The target was the ribonuclease P protein component from Moraxellaceae.

Target sequence: MITDSNTSHPHTSHTYPKAHRLLTAKQFKRVFDMVQFKAHTTHLLAFVVCNDQEQARLGLAITKKKVPTAVARNRLKRRIRENFRLYHNLPAVDMVVIVKQSPNHVADVQLTAEIQLLLQKISKRSCLNVR

Starting antibody Fv, numbered sequentially along each chain: VH: EVQLVESGGGLIQPGGSLRLSCVVSGFTYIFNRISWIRQAPGKGLEWVSVIYGSGRTYYADSVKGRFTISRDSSQNTLYLQMNSLRAEDTAVYYCARIFLGFDAWGQGTLVTVSS VL: DIQMTQSPSPLSASVGDRVTITCQASQDIDEDLNWYQQKPGKAPKLLIHDANSLQAGVPSRFSGSGSGTDFTFTISSLQPEDIATYYCQQDYGHIATFGGGTKVEIK

Predicted structure:
């Protein structure tokens, strides 16, 4: 049985096309099986692997255990996706973002800064060093 | 719930060979990075080897060229082939899964290398 | 290889004391550091992963902090059942490294 039951974004794909998303269990498994480095912020953790594509791809693995309500999970997913889409010059990596500690009470400004820091750390860890 | 069970430990003379097994059960998920970690009597923990889900392997310098980690075709049993054993290889050998830390460990199997 | 230097070892403290164990990495490992408890005759038990994240089911008196090269593990109020050896372990590269261990004893 496929464990990633998500089939698409809830809205239009114009701003977040499928080429920038990890959608399948196999794609997530590849990141975890081949992980090259991790990146940390206070509440977030990313598993990162270099890819053969021309662009970065994002997967989100946000669990009920760490973020209990659907509203909070959707808020977090939306903010991570928005910052990923707008971040310039990401290397060609597949990344899976998980929650280290619940960000339920983190203000939106702080959450955005944290996500930008996460992407910055990933950007600094070049694929040239792990080939 | 993940369970790991080691077996194959025993008494062996220096220069001998031994193969350890680690049977993994309860895995229905894709996280399959498993290491061998050993502990000599009265000593600390020493990482030995890892096999990634991709099949990629890495070894501690102390065992390179002598030990080989592998996985059977079903992927539920791991092996550690230990050749050219030395007295300093005497230890309890654990297999452990790592994802966010080594969060599942076997009970360990004792290997004694002595004349 | 990334070397992990752990101190103190050993450590004696009274029930109720705050216990602090430190771990120093030979290079920047971000927050890729884990803490384990091992009791005699038992396999190690993961307490804290990725420097500061408490494993499920672990009492809140255990905590971790640090990033880069310097890491701290704390027991806020030592209990009799906390008598054990504690290890740090780096997960930054493909080759893991454990600290030498800190045996915690009750005075």
């Amino acid at each position: 049985m496929i464990t990633d039951s998500n089939t698409s974004h809830p809205h239009t794909s114009h701003t977040y096309p499928k080429a920038h998303r990890l959608l399948t269990a196999k794609q997530f498994k590849r990141v975890f099986d081949m992980v090259q480095f991790k990146a940390h912020t206070t509440h977030l953790l990313a598993f990162v692997v270099c890819n053969d594509q021309e662009q970065a791809r994002l997967g989100l693995a946000i669990t009920k255990k760490k973020v209990p309500t659907a509203v909070a999970r959707n808020r977090l997913k939306r903010r991570i996706r928005e910052n990923f889409r707008l971040y310039h010059n990401l290397p060609a990596v597949d990344m899976v973002v998980i929650v280290k500690q619940s960000p339920n009470h983190v203000a939106d400004v702080q959450l955005t800064a944290e996500i930008q820091l996460l992407l910055q750390k990933i950007s600094k860890r070049s694929c040239l060093n792990v080939r | 719930e993940v369970q790991l069970v080691e077996s194959g430990g025993g008494l062996i003379q220096p220069g001998g060979s031994l193969r350890l097994s680690c049977v993994v059960s309860g895995f229905t998920y894709i996280f399959n990075r498993i290491s061998w970690i050993r502990q000599a009597p009265g000593k600390g923990l020493e990482w030995v080897s890892v096999i990634y889900g991709s099949g990629r392997t890495y070894y501690a310098d102390s065992v390179k060229g002598r030990f080989t980690i592998s996985r059977d075709s079903s992927q539920n049993t791991l092996y550690l082939q230990m050749n050219s054993l030395r007295a300093e290889d005497t230890a309890v050998y654990y297999c452990a899964r790592i994802f966010l830390g080594f969060d599942a460990w076997g009970q360990g199997t004792l290997v004694t290398v002595s004349s | 290889d990334i070397q992990m230097t752990q101190s103190p070892s050993p450590l004696s403290a009274s029930v109720g004391d705050r216990v602090t164990i430190t771990c120093q990495a030979s290079q920047d490992i971000d927050e890729d550091l884990n803490w384990y408890q091992q009791k005699p005759g038992k396999a190690p038990k993961l307490l804290i992963h990725d420097a500061n994240s408490l494993q499920a089911g672990v009492p809140s008196r255990f905590s971790g902090s640090g990033s880069g090269t310097d890491f701290t593990f704390t027991i806020s109020s030592l209990q009799p059942e906390d008598i054990a050896t504690y290890y740090c372990q780096q997960d930054y590269g493909h080759i893991a490294t454990f600290g030498g261990g800190t045996k915690v004893e009750i005075k």

All structures and binding changes described here were computed predictions, not experimental observations.

## Mutant 1

In summary, heavy-chain Y52M + light-chain D32S was a predicted improvement over the starting design. In CDR-H2, Tyr52 had only grazed target Asp33 and Val35, whereas the flexible Met52 packed against target Met34. In CDR-L1, Ser32 gave up the aspartate's salt bridge to target Lys38 and hydrogen bond to His40. New contacts nearby may have compensated, including a backbone hydrogen bond between heavy-chain Gly53 and target Asp33. This mutant became the current lead.

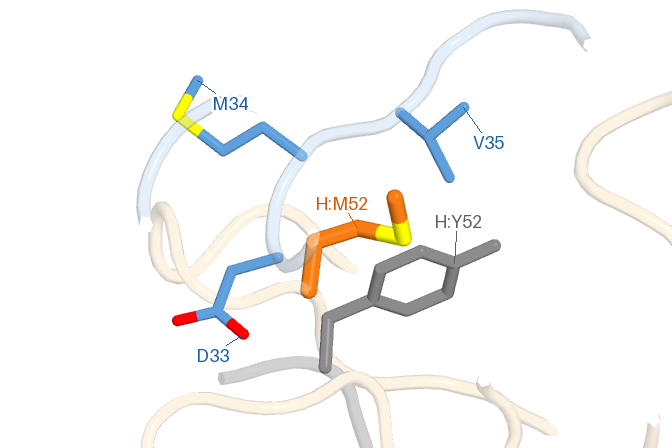
Heavy-chain Y52M beside target Asp33, Met34 and Val35, with the old side chain gray, the new one orange and target residues blue. Throughout, dashed lines are the polar contacts of just the one model drawn; the text counts only contacts that most of the models share.

## Mutant 2

The heavy-chain N32H + light-chain D30F substitutions sharply reduced predicted affinity. Heavy-chain Asn32 had made a backbone hydrogen bond with target Asp33, while light-chain Asp30 had hydrogen-bonded to target His40 and paired with Lys121. The new rings may have fitted these polar sites poorly, but the mutant could not be placed reliably on the target.

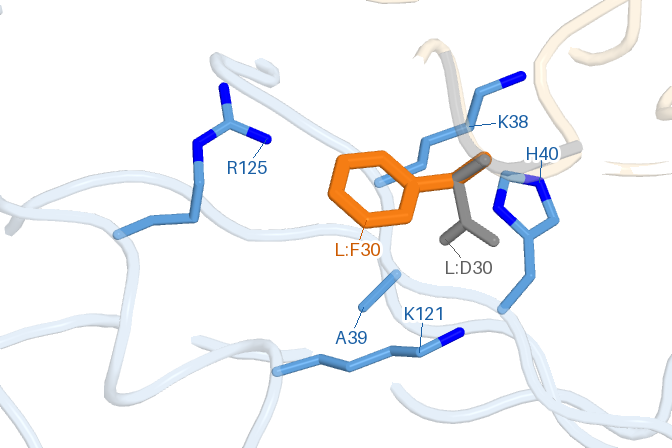
Light-chain D30F, laid onto the earlier pose, near target His40 and Lys121.

## Mutant 3

It seemed that light-chain D30E + S32G, placed in the current lead, was strongly unfavorable to predicted binding. The longer Glu30 kept a hydrogen bond to the backbone of target His40 but lost the Lys121 salt bridge. Gly32 scarcely reached the target, and heavy-chain Met52 left target Met34. Glycine may have loosened CDR-L1, although the two effects could not be separated.

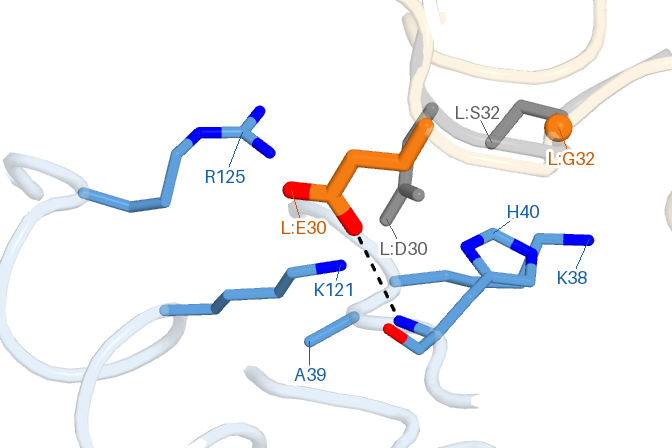
Light-chain D30E + S32G near target Lys38, His40 and Lys121.

## Mutant 4

Heavy-chain R56Y + light-chain S32T + D50N rendered the binder much less potent in the prediction. Tyr56 gained packing on target Asp33 and Met34, and Thr32 remained peripheral. In CDR-L2, Asp50 had formed a salt bridge with target Lys38 and a hydrogen bond with His40; neutral Asn50 retained only packing on His40. The pose shifted, bringing heavy-chain Arg33 near the like-charged target Lys38. Losing the acid was a plausible cause.

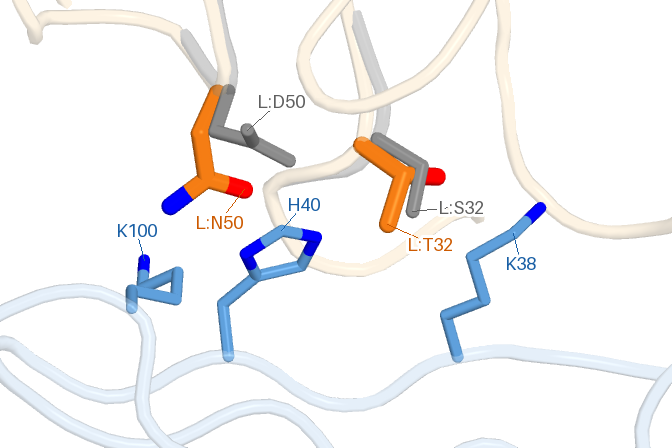
Light-chain D50N + S32T near target Lys38, His40 and Lys100, with the old binder laid onto the new pose.

## Mutant 5

The predicted outcome for light-chain D30H + N52S, compared with the current lead, was a large loss. Histidine removed the charge that had paired with target Lys121, and serine shortened a side chain that had hydrogen-bonded to target Lys100 and Gln101. No dependable pose emerged, so the new contacts were unknown.

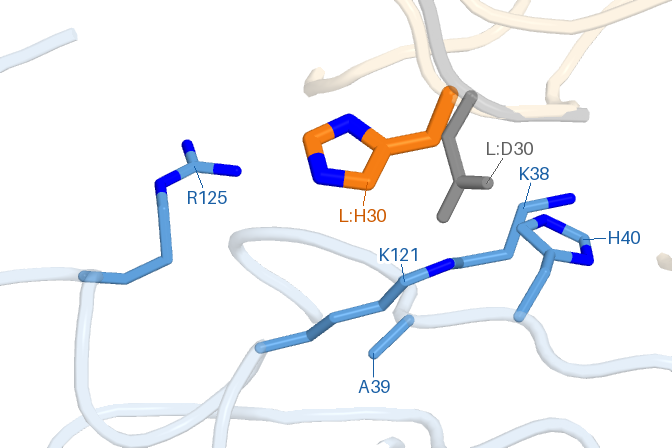
Light-chain D30H near target His40 and Lys121.

## Mutant 6

The takeaway for heavy-chain R33N + light-chain D50N was that predicted binding deteriorated badly. Asn33 exchanged the arginine's packing on target Val35 for a hydrogen bond to the backbone of target Phe32. Asn50 again lacked the salt bridge to target Lys38, and the pose again shifted. Because asparagine is about the size of aspartate, the repeat suggested that charge mattered here.

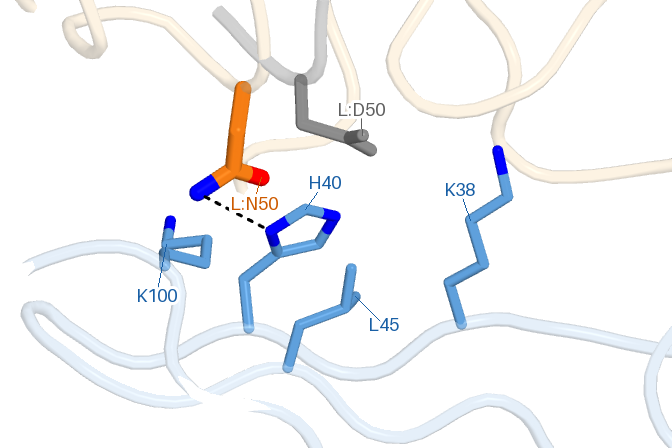
Light-chain D50N near target Lys38 and His40.

## Mutant 7

In summary, heavy-chain F27Q was a neutral change in predicted binding. Neither phenylalanine nor glutamine at this CDR-H1 position made a lasting target contact, which probably explained why such different side chains were interchangeable. The current lead kept Phe27.

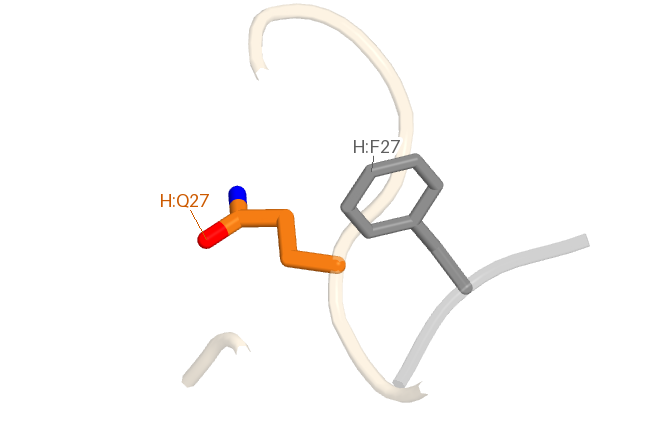
Heavy-chain F27Q, with no target residue close enough to draw.

## Mutant 8

The heavy-chain S54I + light-chain D50W substitutions greatly lowered predicted affinity. Ser54 had rested against target Met34, and Asp50 had engaged target Lys38 and His40. The mutant had no trustworthy pose. Tryptophan could not supply a salt bridge and may have crowded the site, though the branched isoleucine could also have contributed.

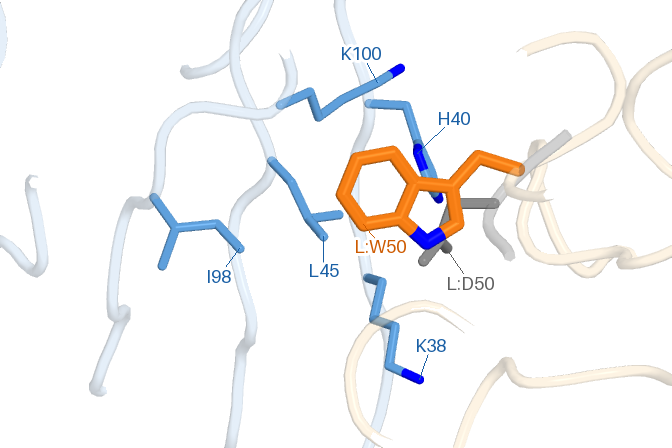
Light-chain D50W near target Lys38, His40 and Lys100.

## Mutant 9

Light-chain D91Q + Y92H, introduced into CDR-L3 of the current lead, appeared unfavorable to predicted binding. Gln91 reduced the salt bridge with target Lys38 to a hydrogen bond. Tyr92 had packed against and hydrogen-bonded to target Arg125, which the smaller His92 only brushed. The setback was consistent with Lys38 preferring a charged partner.

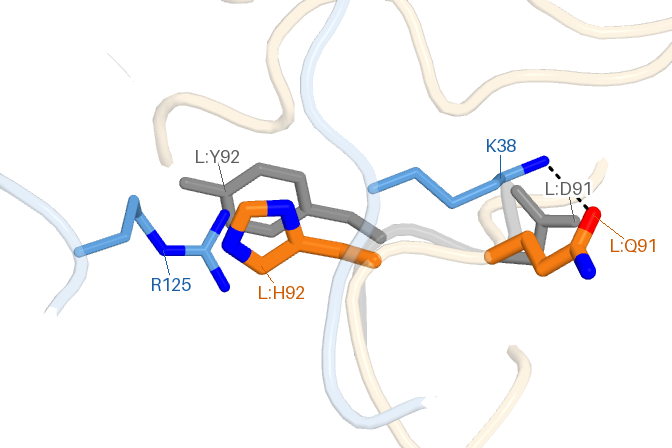
Light-chain D91Q + Y92H near target Lys38 and Arg125.

## Mutant 10

Heavy-chain F99Q + light-chain S32V + D50S left the binder far less potent by prediction. In CDR-H3, Phe99 had packed on target Phe32 and Phe47, but polar Gln99 held no stable contact. Val32 packed on target Lys38 and His40, and Ser50 hydrogen-bonded to target His40 and Lys100. The pose nevertheless moved, suggesting that these additions could not replace the aromatic packing and the Lys38 salt bridge.

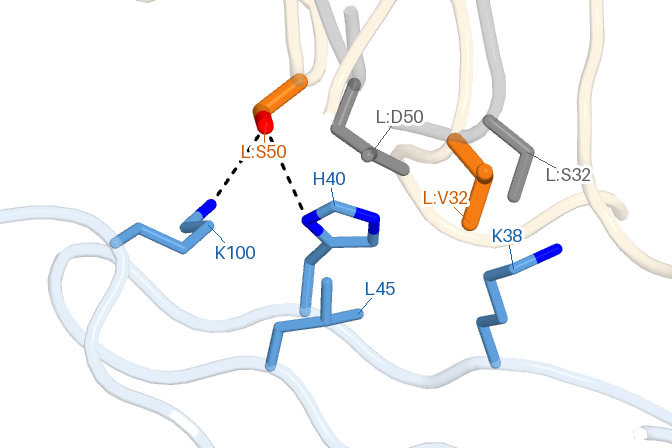
Light-chain D50S + S32V near target Lys38, His40 and Lys100.

## Mutant 11

Against the current lead, the computed outcome for heavy-chain R33L + light-chain D50I + D91A was a heavy loss. Arg33 had packed on target Val35, and both aspartates had paired with target Lys38. No convincing pose was found. The likeliest explanation was that the lysine now faced nonpolar groups unable to balance its charge.

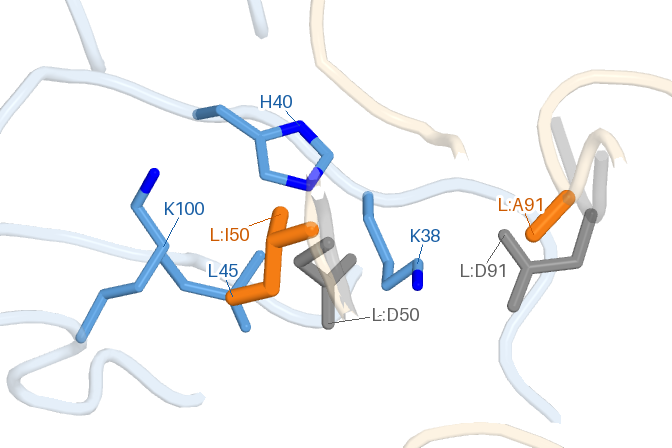
Light-chain D50I + D91A, laid onto the earlier pose, near target Lys38 and His40.

## Mutant 12

For heavy-chain S54D, the takeaway was that predicted binding improved. Asp54 packed on target Met34 just as serine had, so the contacts did not explain the gain. Extra negative charge may have suited this lysine- and arginine-rich target, but no new salt bridge appeared. The mutation was carried into the current lead.

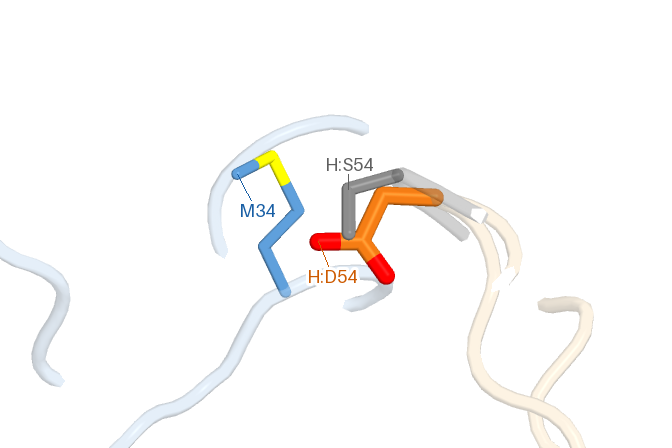
Heavy-chain S54D beside target Met34.

## Mutant 13

Light-chain D30Q + Y92E amounted to a neutral change in predicted binding. Gln30 lost the hydrogen bonds to target His40 and the salt bridge to Lys121, and Glu92 only skimmed target Arg125. Meanwhile, light-chain Ser53 gained a hydrogen bond to the backbone of target Lys100. The contacts of Asp30 and Tyr92 therefore seemed dispensable in this background. Neither mutation was kept.

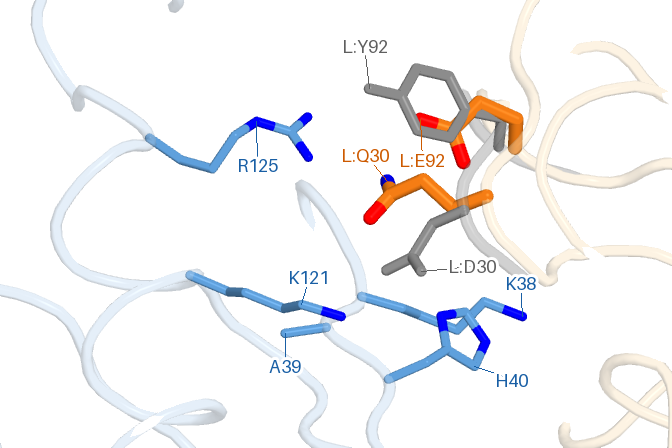
Light-chain D30Q + Y92E near target His40, Lys121 and Arg125.

## Mutant 14

The heavy-chain Y29S + R33F + light-chain H94L substitutions markedly reduced predicted affinity. Position 29 made no steady contact before or after, and position 94 remained marginal. Phe33 kept the arginine's packing on target Asp33 and Val35 and added target Phe32. However, heavy-chain Asn32 lost its backbone hydrogen bond to target Asp33, and heavy-chain Phe99 left target Phe47. The new ring may have gained contact at its neighbors' expense.

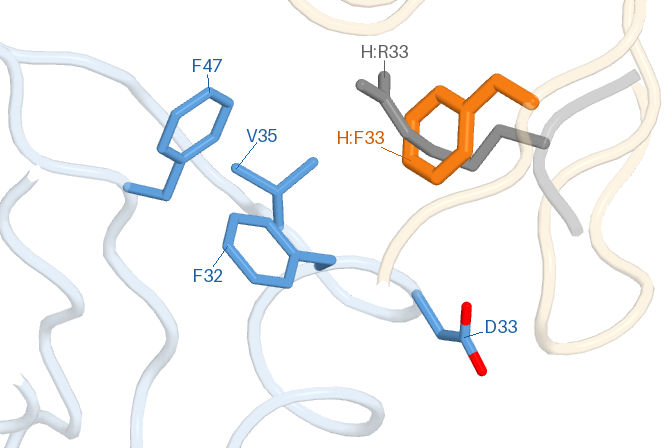
Heavy-chain R33F among target Phe32, Asp33, Val35 and Phe47.

## Mutant 15

It seemed that heavy-chain F27Q + F31T + light-chain D30E, placed in the current lead, was favorable to predicted binding. Thr31 preserved packing on target Phe32 and added a hydrogen bond to Asp33, which phenylalanine's side chain could not offer. Heavy-chain Ile30 also reached target Phe32, and light-chain Ser53 hydrogen-bonded to target Lys66 and Lys100. Gln27 stayed clear of the target, while Glu30 gave up the aspartate's bonds to target His40 and Lys121.

F31T was the most plausible contributor, though it was not tested alone. The result also pointed toward S32G as the problem in mutant 3. All three mutations entered the current lead.

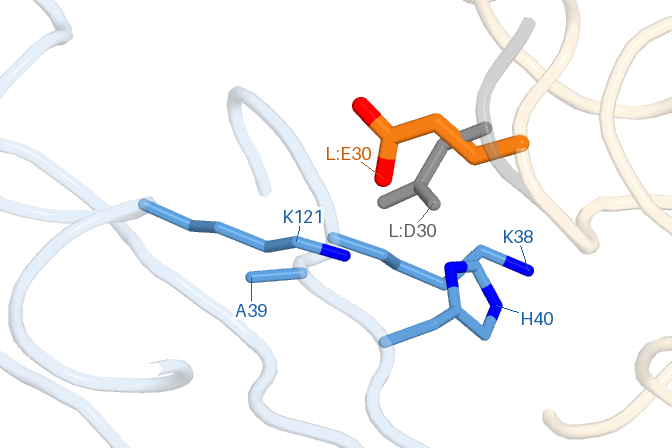
Light-chain D30E near target Lys38, Ala39, His40 and Lys121.

## Mutant 16

Heavy-chain N32Y + F99L + light-chain S53T made the binder much less potent in the model. Tyr32 lost the backbone hydrogen bond to target Asp33, and Thr53 lost the serine's hydrogen bonds to target Lys66 and Lys100. Leu99 still packed on target Phe32 and Phe47, though perhaps less well than an aromatic ring. The lost polar contacts offered the most visible explanation.

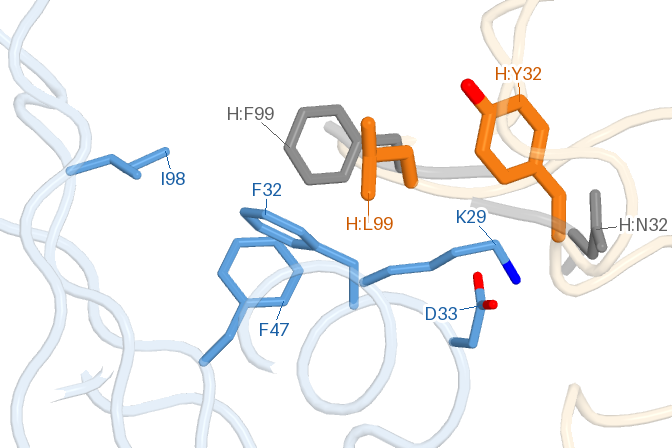
Heavy-chain F99L + N32Y near target Phe32, Asp33 and Phe47.

## The final design and the target's preferences

Mutant 15 was the best design overall, with a confidently modelled interface and far better predicted binding than the start. It carried heavy-chain F27Q + F31T + Y52M + S54D and light-chain D30E + D32S.

Final sequence: VH: EVQLVESGGGLIQPGGSLRLSCVVSGQTYITNRISWIRQAPGKGLEWVSVIMGDGRTYYADSVKGRFTISRDSSQNTLYLQMNSLRAEDTAVYYCARIFLGFDAWGQGTLVTVSS VL: DIQMTQSPSPLSASVGDRVTITCQASQDIEESLNWYQQKPGKAPKLLIHDANSLQAGVPSRFSGSGSGTDFTFTISSLQPEDIATYYCQQDYGHIATFGGGTKVEIK

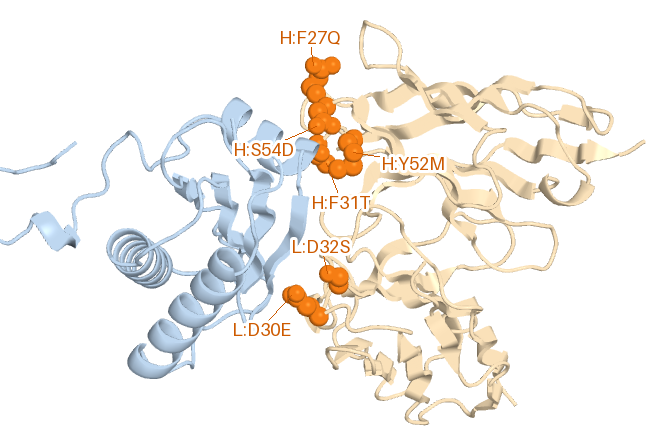
The final complex, with the target pale blue, the binder pale orange and side chains that differ from the start as orange spheres.

The predictions most consistently favored acids at light-chain positions 50 and 91, facing target Lys38 on a strand, with Asp50 also engaging target His40. Every mutant that replaced either acid fared worse, although all carried other mutations. Nearby, they favored small polar groups, light-chain Asn52 and Ser53, for hydrogen bonding to the target loop residues Lys100 and Lys66.

On the heavy chain, they favored hydrophobic Phe99 against target Phe32 and Phe47, with Leu100 also covering Phe47. Along target residues 32 to 35, they favored packing combined with hydrogen bonding, supplied by heavy-chain Ile30, Thr31, Asn32, Arg33, Gly53 and Arg56. Heavy-chain Asp54, beside target Met34, was the only gain isolated to a single mutation.

Heavy-chain position 27 tolerated glutamine, and light-chain position 30 could accept glutamine or glutamate, so the salt bridge to target Lys121 appeared optional. Judging from combined mutations, the predictions argued against rings at heavy-chain 32 or light-chain 30, replacing heavy-chain Arg33 or Phe99, and, above all, removing the negative charges at light-chain 50 and 91.